A nanobody against the growth inhibitor PemK

We begin with a nanobody of 118 residues, modelled against a patch of strands and loops on its target, the growth inhibitor PemK from Bacteroidota. Every structure and binding outcome we will discuss is a computational estimate, and none has been measured.

Here is the target: MMYNQGDIVIIKFPFSDLPEVKKRPALVISNDKVNCTGDYLLVQITSKIKNDGLSFKLSPEDFVNNKSLPLESYIRLHKIFLLNSNLILSKATSIKDVCLSEITKNIIKLIN

And here is the starting nanobody: EVQLVESGGGLVQPGRSLTLSCAASGFILSLFIMGWYRQAPGKQRELVAAILIDDTGYADSVKGRFTISRDNAKNSIYLQMNSLRPEDTALYYCARAGVSDGESGNVWGQGTQVTVSS

Predicted complex (target, then binder):
């Protein structure tokens, strides 16, 4: 298992002509039951502000060791997708457990 | 059972447009990277367009002419092909990117033929 729940990973997308300056980060929300298969359930991270009530803002203190992302970052709570580890380039950082719990709770509210 | 079914191919004149459709069953299409590939006679299969959530990407040969889109309600993706050229003649395949390593990880449709000629 290369990545864990709460990790922020950099994903690979075909035909990207902007390798290092347009990183596409995503948050691992799946637990070990999924992650041990080599597949990961992820939720999109964007720097763009949306006024639809479906964003969770990440603050610098939400990151483990204050290793924040370069830009202001928002979890897009409904933008969930599945990728195999071969489409994940690296781990950039991770979020603290309390932040992960809050995000997970907000995602669950979208399906209750 | 996971399936992809392409449709919308045909014979068209150069400069005209065509829309390809790919209907998915057995999985939620929007959770995966989806792509359109094409294979011309005597050539290797090439990826021409891909989509994940809001992100799209295109091969240089089709940029500005082709548009990939998704309709979640129909569990389908589309390829709008404008300003078609004879070199776009190919068998077009819909594919779900693999969730494991290697070629056997992708899910492929049967393909739909596009022929661009006078």
């Amino acid at each position: 298992m290369m990545y864990n729940q709460g990790d922020i990973v950099i994903i690979k997308f075909p035909f990207s002509d902007l390798p290092e300056v347009k990183k596409r980060p995503a948050l691992v929300i799946s637990n070990d039951k999924v992650n041990c298969t080599g597949d990961y359930l992820l939720v999109q991270i964007t720097s763009k502000i949306k006024n639809d009530g479906l964003s969770f803002k990440l603050s610098p203190e939400d990151f483990v060791n204050n290793k924040s992302l370069p830009l202001e970052s928002y979890i897009r709570l409904h933008k969930i997708f599945l990728l195999n580890s071969n489409l994940i380039l690296s781990k950039a950082t991770s979020i603290k457990d309390v932040c992960l719990s809050e995000i997970t709770k907000n995602i669950i509210k979208l399906i209750n | 059972e996971v399936q992809l079914v392409e449709s919308g191919g045909g014979l068209v004149q150069p400069g005209r447009s065509l829309t390809l459709s790919c209907a998915a069953s057995g999985f939620i299409l929007s959770l995966f990277i989806m792509g359109w590939y094409r294979q011309a006679p005597g050539k290797q299969r090439e990826l021409v367009a891909a989509i994940l959530i809001d992100d799209t990407g295109y091969a240089d040969s089709v940029k500005g002419r082709f548009t990939i889109s998704r309709d979640n309600a129909k569990n389908s993706i589309y390829l709008q092909m404008n300003s078609l050229r004879p070199e776009d003649t190919a068998l077009y395949y819909c594919a779900r990117a693999g969730v494991s390593d290697g070629e056997s990880g992708n899910v492929w449709g049967q393909g739909t033929q596009v022929t661009v000629s006078s």

We number straight along each chain, without an antibody scheme. In the binder's CDR1, Leu31 forms a backbone-to-backbone hydrogen bond with target Leu82, Phe32 leans on that same leucine, and Ile33 lies against target Phe13 and Leu83. In CDR2, Leu52 meets target Phe13 and Phe81, and Ile53 meets target Gln44, Lys79 and Phe81. Binder Asp54 and Asp55 form salt bridges with target Lys79 and Arg24, respectively. Binder Leu47, Ala50 and Ala59 together cover the target loop at Pro14 and Phe15. Each mutant is built on the running best, which for now is this design.

Our first mutant is L31V/D54W. The modelling suggests that it loosens binding relative to the start. It yields no reliable placement on the target, so we can only reason from the old contacts. Valine could in principle keep the backbone bond to target Leu82, but tryptophan cannot replace the charge that paired with target Lys79. Either substitution may contribute, and we keep neither.

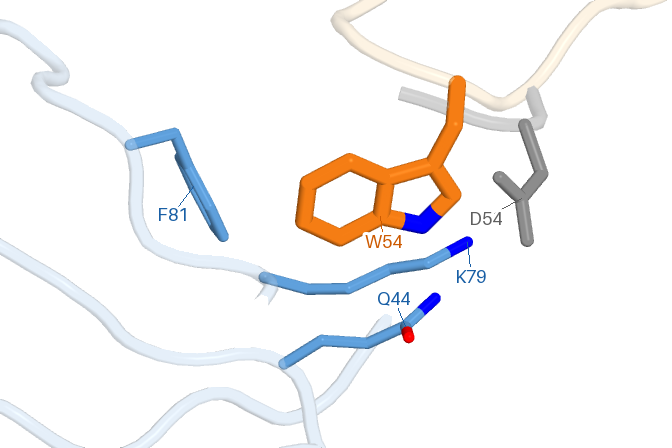
D54W near target Gln44, Lys79 and Phe81, with the old side chain in gray, the new one in orange and the target's residues in blue. These views use one predicted model apiece and draw its polar contacts as dashes; the text follows the consensus of the predictions, so the two can differ.

Introduced into the running best, I33M/G57V produces a large predicted gain in binding. Binder Met33 keeps the isoleucine's contacts with target Phe13 and Leu83 and reaches on to Pro14 and Leu87. Binder Gly57 only grazed the target loop, whereas Val57 rests against its Phe13, Phe15 and Lys22. Better coverage of this largely hydrophobic surface probably outweighs the loss of binder Asp54's salt bridge, though we cannot divide the credit. Both substitutions go forward.

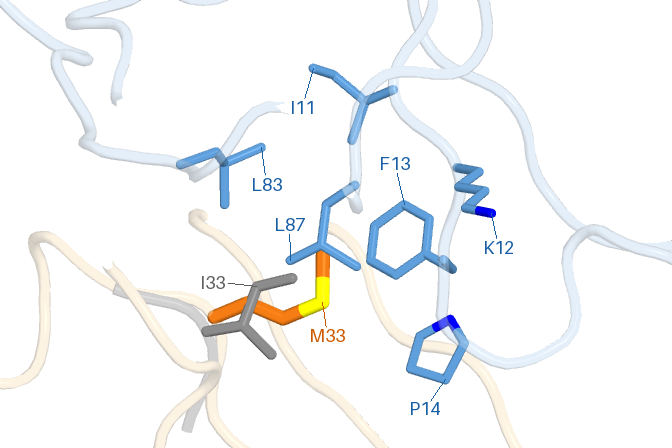
I33M among target Phe13, Pro14, Leu83 and Leu87.

Next we assess L52I/A97P, which is predicted to bind far less strongly than the running best. The contacts do not explain this. Binder Ile52 still meets target Phe13 and Phe81, binder Pro97 makes fuller contact with target Leu87 than alanine did, and the Asp54 salt bridge even returns. Proline removes a backbone hydrogen-bond donor and isoleucine branches close to the backbone, so the cost may lie in the nanobody's own conformation. We set both aside.

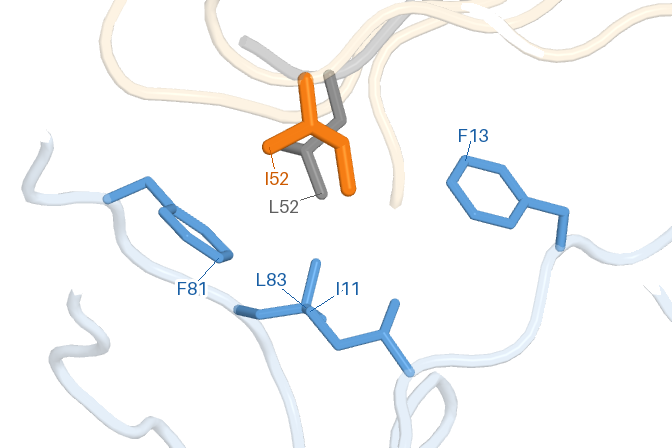
L52I beside target Ile11, Phe13, Phe81 and Leu83.

For M33G/L52K, the modelling suggests much looser binding, and no dependable arrangement of the complex emerges. Binder Met33 and Leu52 both lay against target Phe13. Glycine removes one side chain altogether, and lysine brings a charge to where leucine met two aromatic rings. The pair plausibly dismantles the hydrophobic centre of the interface, and the running best stands.

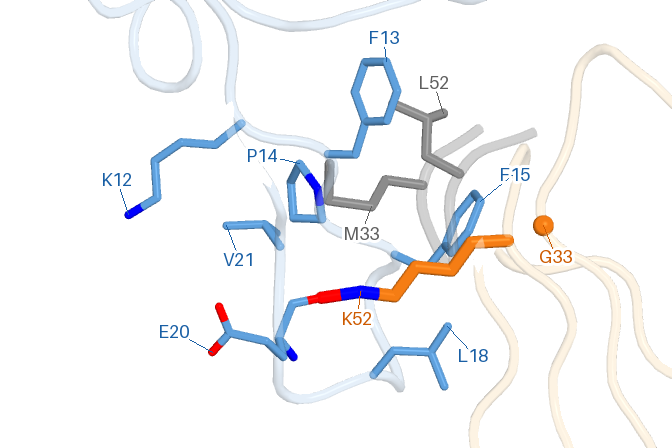
L52K and M33G with target Lys12, Phe13, Pro14 and Phe15.

Put into the running best, I53W/D55N produces a computed gain in binding. Binder Trp53 retains contact with target Lys79 and Phe81, gives up Gln44, and adds a hydrogen bond to the backbone of target Ile80, something an isoleucine side chain cannot do. Binder Asn55 holds target Arg24 by a hydrogen bond in place of the salt bridge. Meanwhile binder Asp54 regains its bridge to target Lys79, and binder Ala59 leaves target Phe15. The tryptophan is a tempting explanation, but it is not tested alone. We carry both forward.

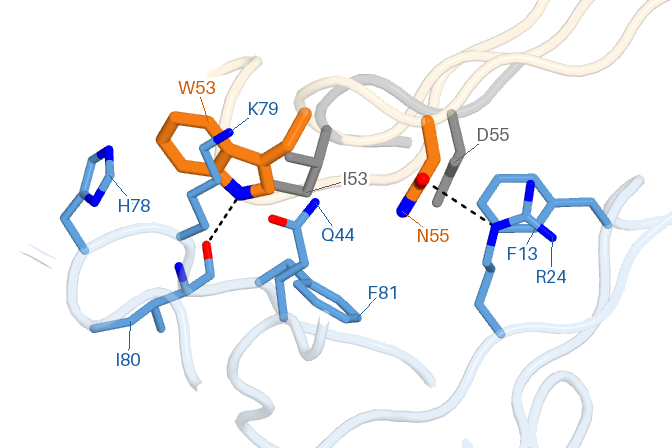
I53W and D55N near target Arg24, Lys79, Ile80 and Phe81.

Now take N55D/A97I, which is expected to bind more strongly than the running best. Returning to aspartate at binder position 55 restores the salt bridge with target Arg24. Binder Ala97, which by now touched target Phe15, becomes an isoleucine lying against target Pro14. The charge pair and the larger hydrophobic side chain may both help. Binder Trp53 also picks up target His78, and binder Ala59 recovers target Phe15, although binder Asp60 comes near the similarly charged target Asp17. This becomes the running best.

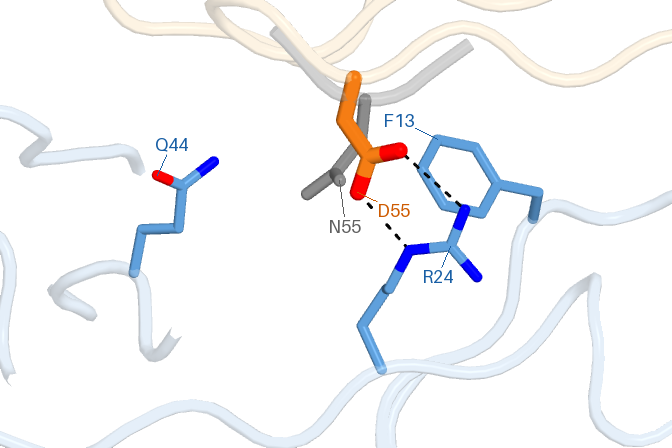
N55D beside target Phe13, Arg24 and Gln44.

With M33Y/G98W, the calculation points to much looser binding and cannot place the nanobody with confidence. In the running best, Met33 sits against target Phe13 and Leu83, while Gly98 makes a backbone-to-backbone hydrogen bond with target Asn84. That bond requires a close approach, and two large rings may simply not fit. Neither is kept.

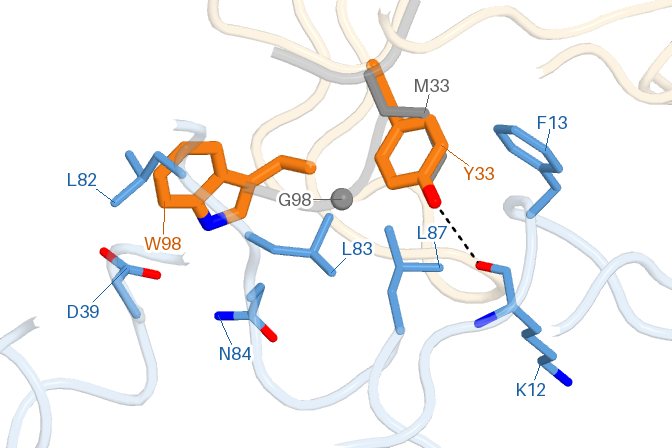
M33Y and G98W with target Phe13, Asp39, Leu83 and Asn84.

Introducing F32L/V99I produces a predicted loss in binding. Both binder positions touch target Leu82 before and after, so the contacts offer no clear reason. Perhaps the broad phenylalanine ring covers that leucine better, or the extra carbon at position 99 sits awkwardly. We stay with Phe32 and Val99.

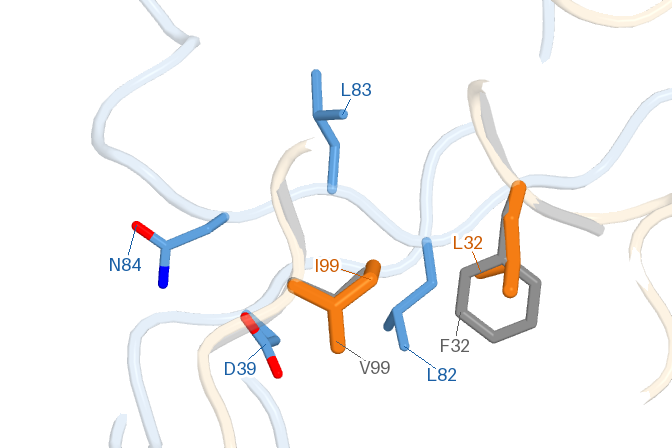
V99I and F32L around target Asp39, Leu82, Leu83 and Asn84.

The mutant F32L/G98A is computed to bind less strongly than the running best. Binder Leu32 again keeps contact with target Leu82, but Ala98 loses the backbone bond to target Asn84 and only brushes that residue. Even a methyl group may be enough to hold the backbones apart. Because F32L appears in this mutant and the previous one, however, we cannot blame alanine alone. Both substitutions are dropped.

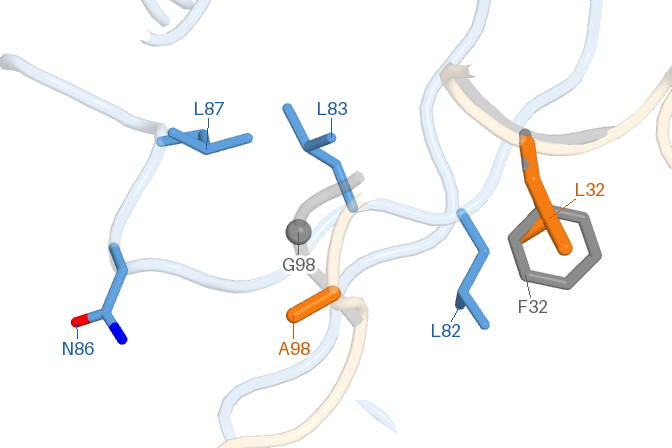
G98A and F32L near target Leu82, Leu83, Asn86 and Leu87.

The modelling suggests that F32M/D55K greatly loosens binding, with no trustworthy pose to inspect. Binder Asp55 was paired with target Arg24, and lysine would set one positive charge against another. Repulsion is a likely contributor, while losing the aromatic ring over target Leu82 may add to the cost. The running best is unchanged.

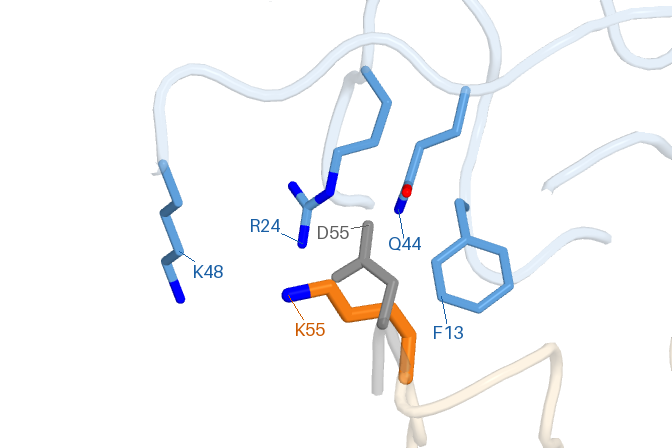
D55K with target Phe13, Arg24, Gln44 and Lys48.

Made in the running best, D55E/V57G produces a loss in modelled binding. Binder Glu55 preserves the salt bridge to target Arg24 and also touches target Phe13. Binder Gly57, though, merely skims the loop where valine engaged target Phe13, Phe15 and Lys22. Several neighbouring contacts rearrange, but the missing valine is the simplest reading, with a possible cost from the longer acid. We take neither forward.

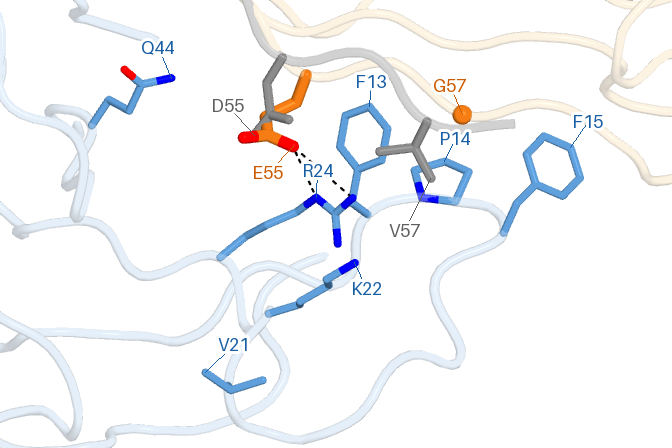
D55E and V57G beside target Phe13, Phe15, Lys22 and Arg24.

We turn to M33I/W53N, predicted to bind far less strongly than the running best. Its position on the target is uncertain. Asparagine is much smaller than the tryptophan that spanned target His78, Lys79 and the Ile80 backbone, and isoleucine lacks methionine's reach. The starting design had a defined pose with Ile33, so the trouble may come from Asn53 or from weakening both sites at once. We retain Met33 and Trp53.

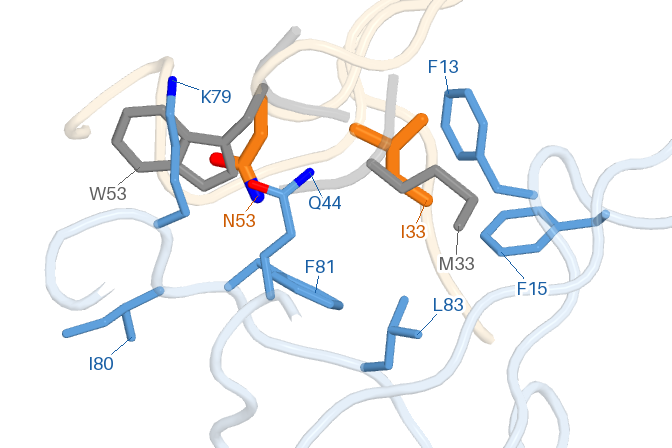
M33I and W53N among target Phe13, Lys79, Ile80, Phe81 and Leu83.

For L31V/M33Y, the modelled complex suggests much looser binding. Binder Val31 keeps the backbone bond to target Leu82. Binder Tyr33 actually touches more of the target than methionine did, adding Ile11 and Phe81. Yet binder Leu47, Ala50 and Leu52 lose their respective contacts with target Pro14, Phe15 and Phe13. The rigid ring may gain its own contacts by pushing the target loop away from its neighbours. This pair is left behind.

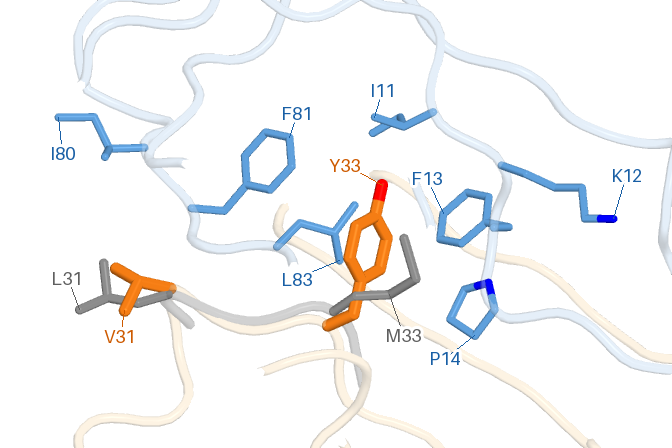
M33Y and L31V near target Ile11, Phe13, Phe81 and Leu83.

Introduced together, W53V/V57G produce a predicted loss in binding. Binder Val53 contacts target Lys79 and Phe81, but lacks tryptophan's contact with His78 and its hydrogen bond to Ile80. Binder Gly57 again leaves the target loop thinly covered, and binder Ala50 loses target Phe13 and Phe15. Both smaller residues plausibly contribute, and we keep neither.

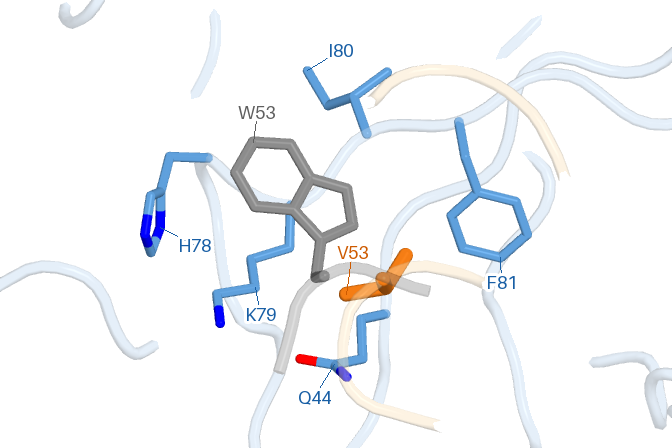
W53V beside target His78, Lys79, Ile80 and Phe81.

Consider M33F/G98Y, which is expected to bind far less strongly than the running best. Binder Phe33 touches target Phe13, Pro14, Leu83 and Leu87, and binder Tyr98 hydrogen-bonds to target Asp39 and Asn84. But the nanobody shifts on the target, glycine's backbone-to-backbone bond is gone, and binder Ala50 loses both target phenylalanines. Apparently the new contacts do not repay the disturbance of making room for two rings. The running best stays.

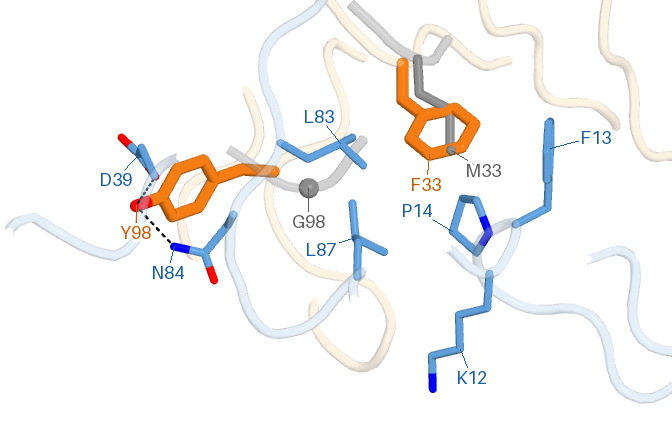
M33F and G98Y with target Phe13, Pro14, Asp39, Leu83 and Asn84.

The modelled complex suggests that M33Y/V57M loosens binding by a wide margin. Binder Met57 keeps valine's partners and adds target Arg24, while binder Tyr33 trades target Leu83 for Phe81. New hydrogen bonds form to target Ser16 and Asp17, but binder Ala50 and Leu52 lose target Phe13, and Ala50 also loses target Phe15. This resembles the disruption seen with L31V/M33Y, which casts suspicion on the tyrosine without isolating it. Neither substitution is adopted.

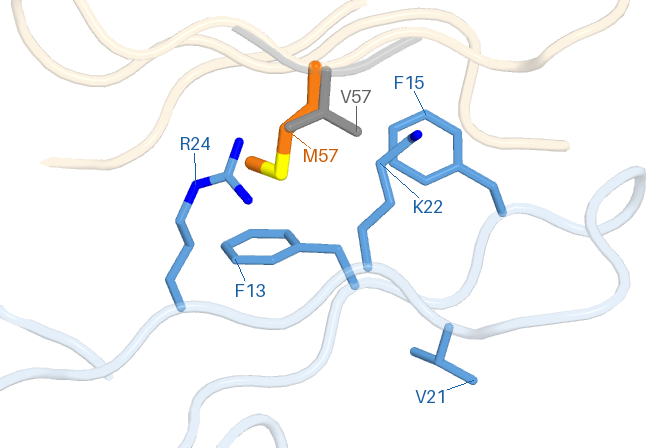
V57M among target Phe13, Phe15, Val21, Lys22 and Arg24.

The best design overall is therefore the one reached with N55D/A97I. It differs from the start by I33M/I53W/G57V/A97I, its interface is modelled with confidence, and its predicted binding is far stronger.

Here is its sequence: EVQLVESGGGLVQPGRSLTLSCAASGFILSLFMMGWYRQAPGKQRELVAAILWDDTVYADSVKGRFTISRDNAKNSIYLQMNSLRPEDTALYYCARIGVSDGESGNVWGQGTQVTVSS

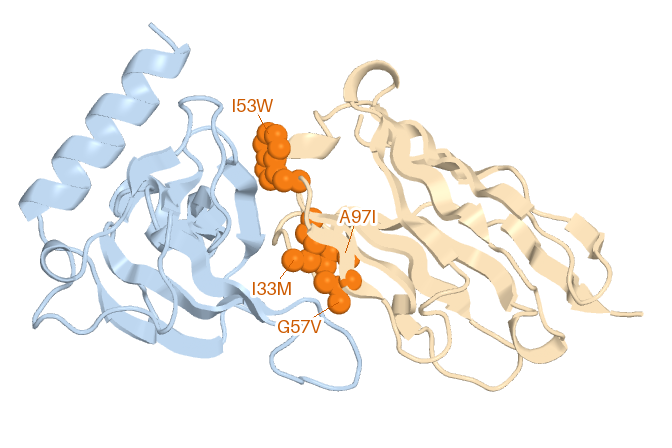
The whole final complex, with the target in pale blue, the binder in pale orange and the side chains that differ from the start as orange spheres.

So what does this target want? The predictions favor close hydrophobic coverage of target Phe13, Pro14 and Phe15 and of the strand from Phe81 to Leu83. On the binder, that means a flexible methionine at 33, leucine at 52, valine at 57 and isoleucine at 97, with Phe32 and Val99 against target Leu82. Around this centre, they favor a tryptophan at 53 that can hydrogen-bond to the target's Ile80 backbone, and aspartates at 54 and 55 facing target Lys79 and Arg24. They also favor keeping the backbone bonds from binder Leu31 to target Leu82 and from binder Gly98 to target Asn84.

Because the substitutions came in pairs, advice on any one position is an inference. With that caution, the predictions argue against an aromatic ring or glycine at binder position 33, added bulk at 98, lysine at 52 or 55, the pairing of Ile52 with Pro97, and smaller side chains at 32, 53 or 57. Above all, they favor side chains that fill the available space while leaving their neighbours seated on the target.